Mutations in an antibody Fv designed against an actinomycete transcriptional regulator

The target was the HTH-type transcriptional regulator MT1864/Rv1816-like C-terminal domain-containing protein from Actinomycetes.

Target sequence: MARAILRGYDLAEPDQTHAVRMLGSVFHGYVSLETAGGFSHTAVDPQESRAWILDSLDALLRNRATS

Starting Fv, numbered sequentially along each chain: VH: EVQLVESGGGLVQPGGSLRLSCAASGFTDINYVSHWVRQAPGKGLEWVASIITFLGKTYYADSVKGRFTISADTSKNTAYLQMNSLRAEDTAVYYCARFQAFPLDGEPEEQYWGQGTLVTVSS VL: DIQMTQSPSSLSASVGDRVTITCRASQSIDDDLAWYQQKPGKAPKLLIYSASTLQSGVPSRFSGSRSGTDFTLTISSLQPEDFATYYCQQDYDELLTFGQGTKVEIK

All structures and effects described here are model predictions that have not been verified by experiment.

1. The first candidate combined VH T28R and A101F with VL D32S and E94G. VH Thr28 had hydrogen-bonded to target Glu34, and VH Ala101 to Ala2, backbone to backbone. VL Asp32 had formed a salt bridge with target Arg7, while VL Glu94 grazed Ala4, Ile5 and Gly8. Predicted affinity was lower than for the starting baseline. No reliable pose emerged, leaving the cause unresolved.

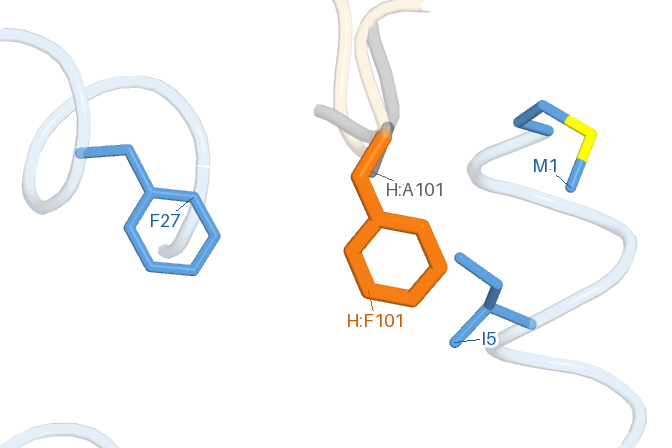
VH A101F overlaid on the earlier pose near target Met1, Ile5 and Phe27, with the old side chain gray, the new one orange and target residues blue. Throughout, dashed lines are the polar contacts of just the one model drawn; the discussion ignores those that don't recur across predictions.

2. VH D29G and E109L were paired with VL Y92D and L96W. VH Asp29 had formed a salt bridge with target Arg50, VH Glu109 and VL Leu96 had touched target Met1, and VL Tyr92 had lain against target Arg7. The set was predicted to impair binding severely. The complex could not be modelled confidently, but removing polar contacts at separate sites may have contributed.

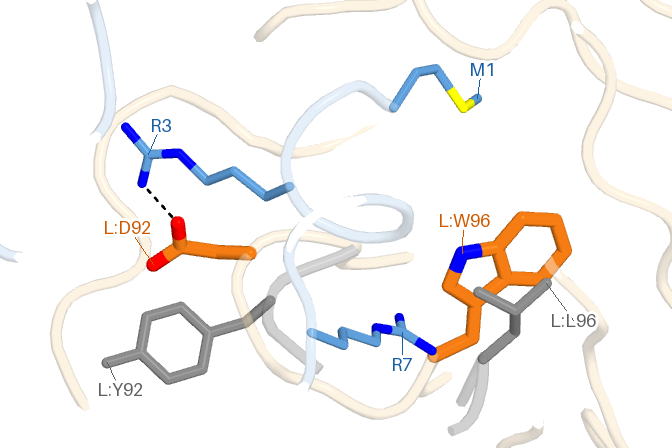
VL Y92D and L96W with target Met1, Arg3 and Arg7.

3. VL D91L replaced an aspartate that rested on target Met1 and hydrogen-bonded to its backbone. Predicted affinity was essentially unchanged, and the baseline stood. Leucine only brushed target Met1, Ala4 and Arg7, suggesting that the hydrogen bond was dispensable.

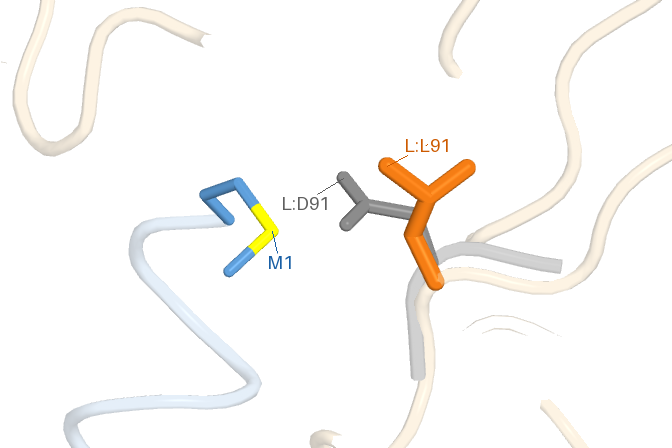
VL D91L beside target Met1.

4. VH I30V shortened a side chain lying against target Phe27, Tyr30, Arg50 and Leu54. The model indicated little change in binding, so isoleucine stayed. Valine still reached target Phe27 and Leu54, which may be the more important hydrophobic partners.

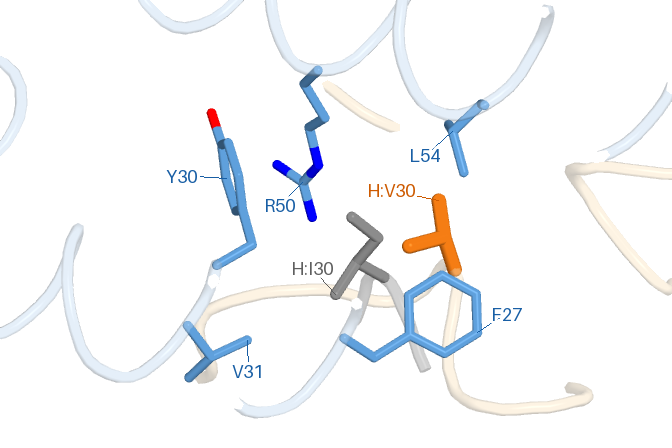
VH I30V with target Phe27, Tyr30, Arg50 and Leu54.

5. This candidate carried VH Q100K and D105Y with VL D30E and Y92S. VH Gln100 had grazed target Met1, and VH Asp105 had formed a salt bridge with Arg21. VL Asp30 and Tyr92 had both engaged target Arg7. Predicted affinity fell. Without a dependable pose, lost contacts at the arginines were only a possible explanation.

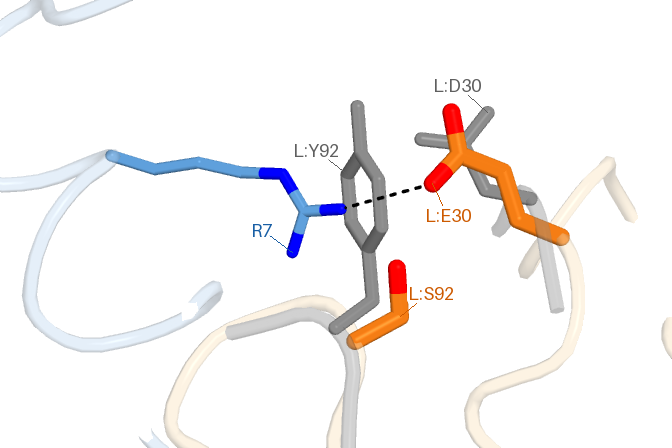
VL Y92S and D30E near target Arg7.

6. VH L55F changed a CDR-H2 leucine that leaned on target Tyr9. It was predicted to improve binding and became the baseline. Phenylalanine kept Tyr9 and also reached target Leu57, Asp58 and Leu61, probably covering more of the largely hydrophobic surface between these helices.

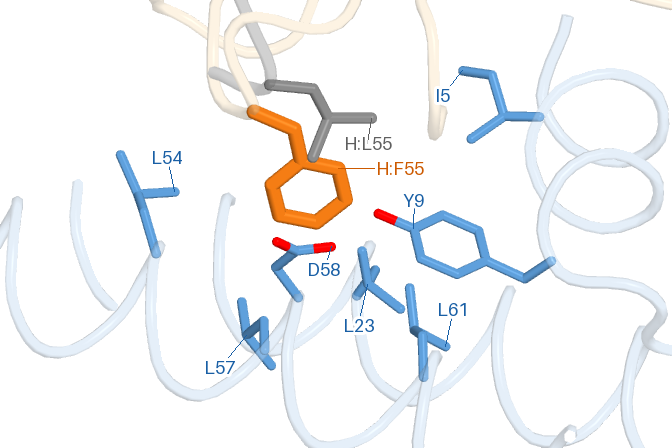
VH L55F with target Tyr9, Leu57, Asp58 and Leu61.

7. VH F55W enlarged the ring that contacted target Tyr9, Leu57, Asp58 and Leu61. Predicted affinity was lower, so phenylalanine remained. The pose shifted: tryptophan lay against target Leu23, Phe27 and Leu54, while VH Ile30 left Phe27 and Arg50 for Val31. In this background, the larger ring appeared to be accommodated at the expense of existing contacts.

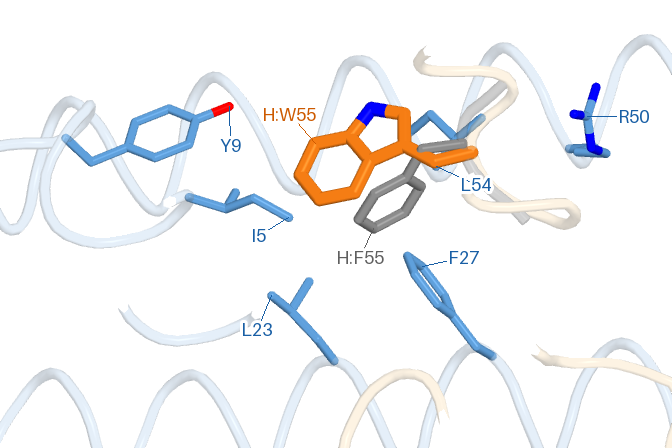
VH F55W near target Leu23, Phe27 and Leu54, with the old binder overlaid on the new pose.

8. VH N31H, I52L and F55L were introduced with VL D93S. VH Asn31 had touched target Phe27, VH Ile52 had touched Ile5, and VH Phe55 had covered the Tyr9 patch; VL Asp93 had skimmed target Ala4. The combination was predicted to impair binding. VH His31 and Leu52 kept their partners, but VH Leu55 only grazed target Ile5 and Leu54. Losing the ring was a plausible cause, consistent with candidate 6.

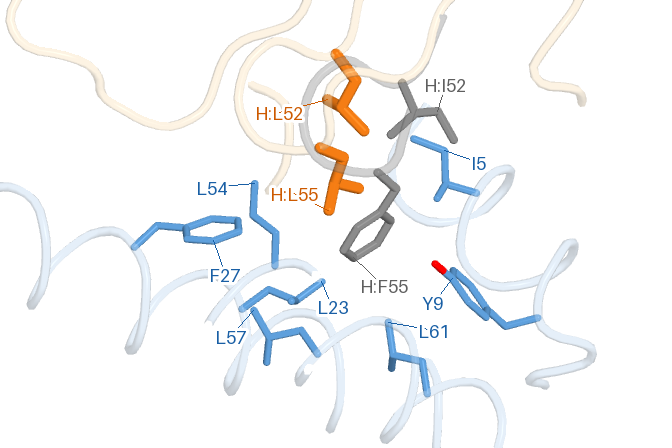
VH F55L and I52L with target Ile5, Tyr9, Leu54 and Leu57.

9. VH F99Y and VL D93F altered residues that rested on target Met1 and skimmed target Ala4, respectively. Predicted affinity declined. Tyrosine kept Met1, and the new phenylalanine made only glancing contact. VH His35 lost target Met1 and VL Asp30 lost its salt bridge to target Arg7, suggesting that the added bulk disturbed neighbors.

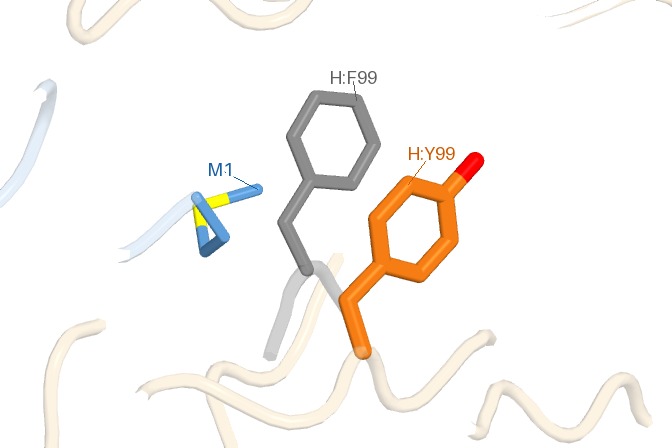
VH F99Y beside target Met1.

10. VH T28N, F55W and D105E were combined with VL E94F. In the baseline, VH Thr28 had no persistent contact, VH Phe55 covered the target's Tyr9 patch, VH Asp105 grazed target Arg21, and VL Glu94 touched target Ala4. Predicted affinity was higher, and this candidate became the baseline. VH Asn28 contacted target Val31 and hydrogen-bonded to Glu34, the longer VH Glu105 formed a salt bridge with target Arg21, and VL Phe94 covered target Met1, Ala4 and Ile5. VH Trp55 now kept the Tyr9 patch, added target Leu23 and Leu54, and hydrogen-bonded to the Leu54 backbone. The accompanying mutations may have stabilized a pose that suited tryptophan, although no single contribution was isolated.

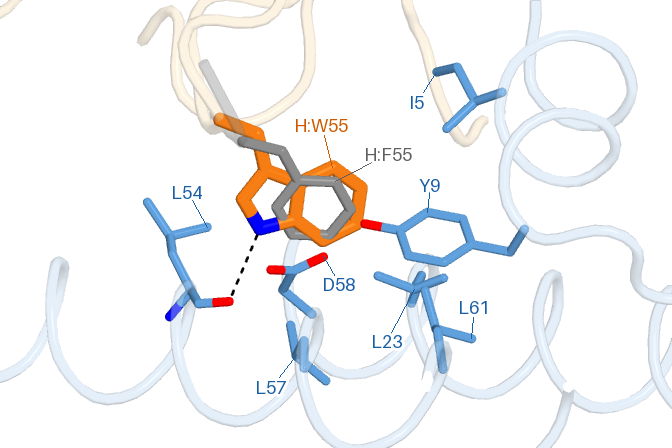
VH F55W with target Tyr9, Leu23, Leu54, Leu57, Asp58 and Leu61.

11. VH F99I replaced the ring resting on target Met1. Predicted binding was about the same, and the baseline was kept. Isoleucine scarcely reached Met1, so close packing from this position seemed unnecessary.

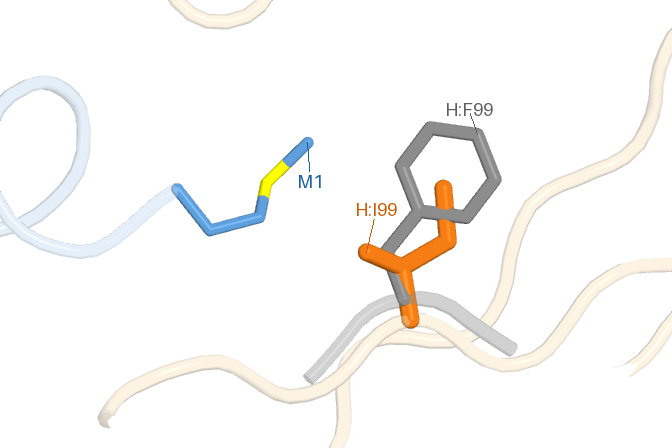
VH F99I beside target Met1.

12. VL Y92I and F94Y changed the residues lying against target Arg7 and against target Met1, Ala4 and Ile5, respectively. The pair was predicted to impair binding. VL Ile92 kept the backbone hydrogen bond to Arg7 but not the packing, VL Tyr94 left the hydrophobic patch, and VL Asp30 and Asp32 lost their salt bridges to Arg7. The added hydroxyl may have suited that nonpolar patch poorly, but the effects could not be separated.

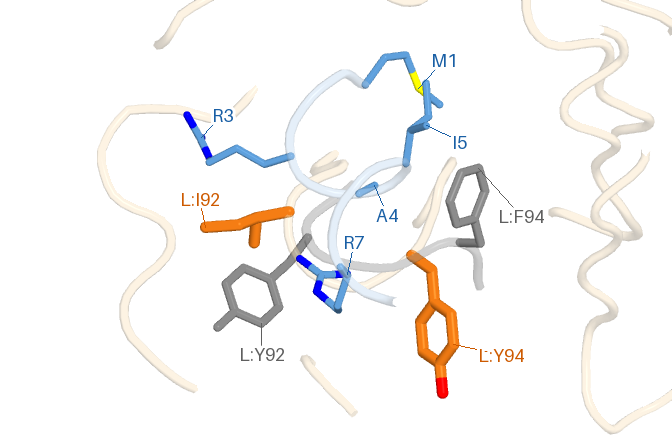
VL Y92I and F94Y with target Met1, Ala4, Ile5 and Arg7.

13. VH I30L and A101I came next. VH Ile30 had contacted target Phe27, Tyr30, Arg50 and Leu54, and VH Ala101 had hydrogen-bonded to the target Ala2 backbone. Predicted affinity was much lower. VH Ile101 kept that bond and packed against Ala2, but VH Leu30 only skimmed target Val31 and Arg50. Polar contacts to target Glu34 and Arg50 also disappeared. Either leucine's different branching or the bulk at VH 101 could have unseated CDR-H1.

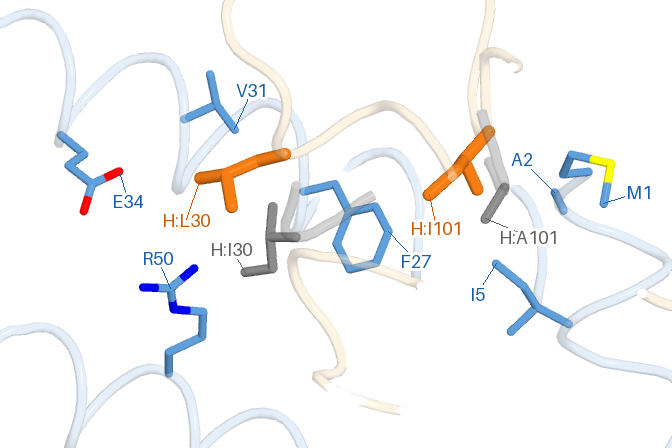
VH I30L and A101I with target Ala2, Phe27, Val31 and Arg50.

14. VH F54M was paired with VL D91L. VH Phe54 had lain against target Phe27 and Leu54, and VL Asp91 now only brushed target Met1 and Ala4. The pair was predicted to improve binding and was carried forward. Both residues kept the same partners, while VH Leu104 gained target Gly24, VH Trp55 lost Leu23 and VH Phe102 lost Val20. These contacts did not clearly explain the gain. Flexible methionine may have fitted better, although D91L had been neutral only in an earlier background.

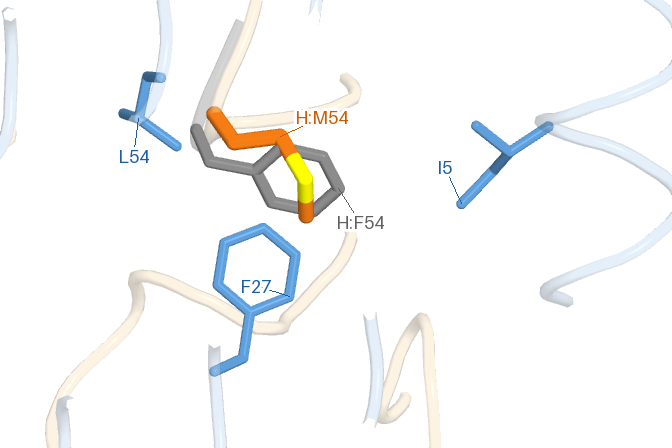
VH F54M with target Ile5, Phe27 and Leu54.

15. VH D29W, I30W and N31I were combined with VL D93L. VH Asp29 had paired with target Arg50, VH Ile30 and Asn31 had shared target Phe27, and VL Asp93 had grazed target Ala4 and Arg7. The model predicted lower affinity. VH Trp30 and Ile31 preserved the earlier contacts and VL Leu93 settled against Arg7, but VH Trp29 found no stable partner. The extra hydrophobic bulk may have failed to offset the lost salt bridge.

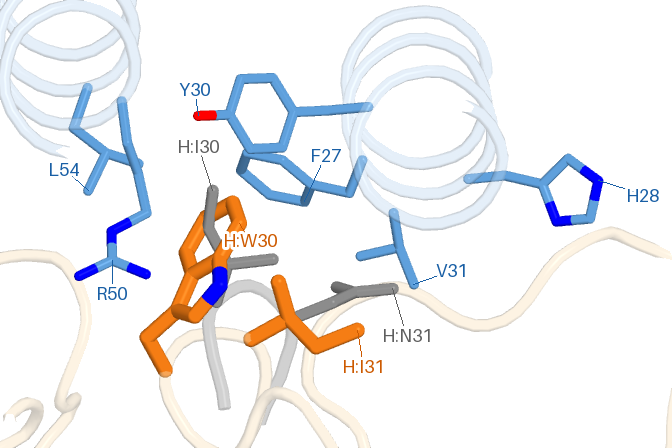
VH I30W and N31I with target Phe27, Tyr30, Arg50 and Leu54.

16. VH F102L and VL F94V each removed a ring. VH Phe102 had sat among target Ala2, Ile5, Leu6, Leu23 and Phe27, and VL Phe94 had covered target Met1, Ala4 and Ile5. Predicted affinity dropped sharply. Leucine lost Ile5 and Leu6, valine lost Met1, and VH Trp55 lost target Tyr9 and its hydrogen bond to Leu54. The smaller side chains probably left the hydrophobic center underfilled.

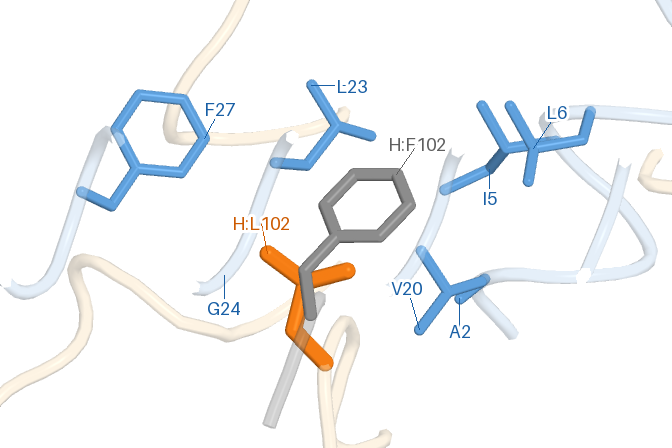
VH F102L with target Ala2, Ile5, Leu6, Leu23 and Phe27.

17. VH M54I, F99T, A101V and F102D were introduced together. The original residues had contacted, in order, target Phe27 and Leu54, Met1, the Ala2 backbone, and the pocket around Leu23. This set was predicted to impair binding greatly. No trustworthy pose was obtained, although burying aspartate in a nonpolar pocket would be expected to be costly.

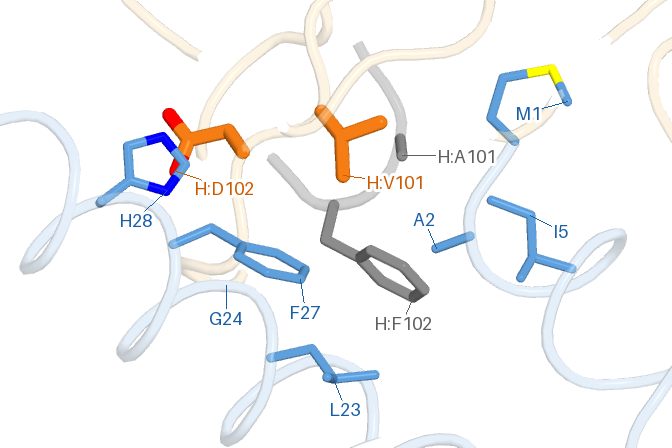
VH F102D and A101V overlaid on the earlier pose near target Ala2, Ile5, Leu23 and Phe27.

Candidate 14 was the best overall, with a confidently modelled interface and much higher predicted affinity than the start. It carried VH T28N, F54M, L55W and D105E, and VL D91L and E94F.

Final Fv: VH: EVQLVESGGGLVQPGGSLRLSCAASGFNDINYVSHWVRQAPGKGLEWVASIITMWGKTYYADSVKGRFTISADTSKNTAYLQMNSLRAEDTAVYYCARFQAFPLEGEPEEQYWGQGTLVTVSS VL: DIQMTQSPSSLSASVGDRVTITCRASQSIDDDLAWYQQKPGKAPKLLIYSASTLQSGVPSRFSGSRSGTDFTLTISSLQPEDFATYYCQQLYDFLLTFGQGTKVEIK

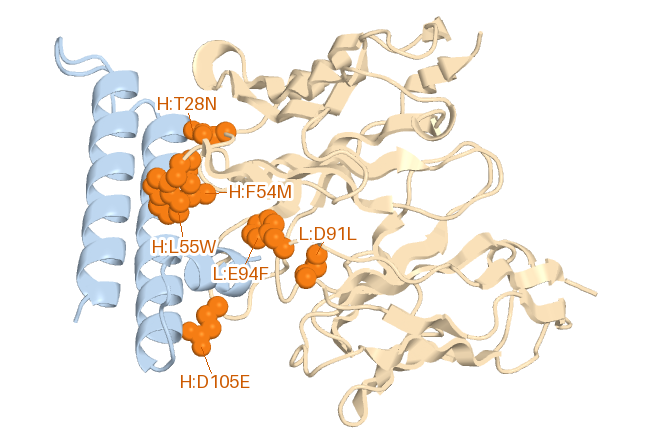
The final complex, with the target pale blue, the binder pale orange and side chains that differ from the start as orange spheres.

The predictions favored filling the target's hydrophobic surface with aromatic side chains: VH Phe102 among target Ala2, Ile5, Leu6, Leu23 and Phe27, VL Phe94 over target Met1, Ala4 and Ile5, and a ring at VH 55 between target Tyr9 and the Leu54–Leu61 helix. Phenylalanine helped at VH 55 alone, whereas tryptophan was favored only alongside other mutations. Target Phe27 and Leu54 were suited by isoleucine or valine at VH 30 and methionine at VH 54.

Around this core, the favored designs placed acidic VH Asp29 and Glu105 against target Arg50 and Arg21, VH Asn28 against target Glu34, and VL Tyr92 against target Arg7. VH 99 and VL 91 tolerated aliphatic replacements. The predictions argued against shrinking or charging the core rings, enlarging VH Ala101, and giving up contacts with the target's arginines, although most of that evidence came from combined mutations.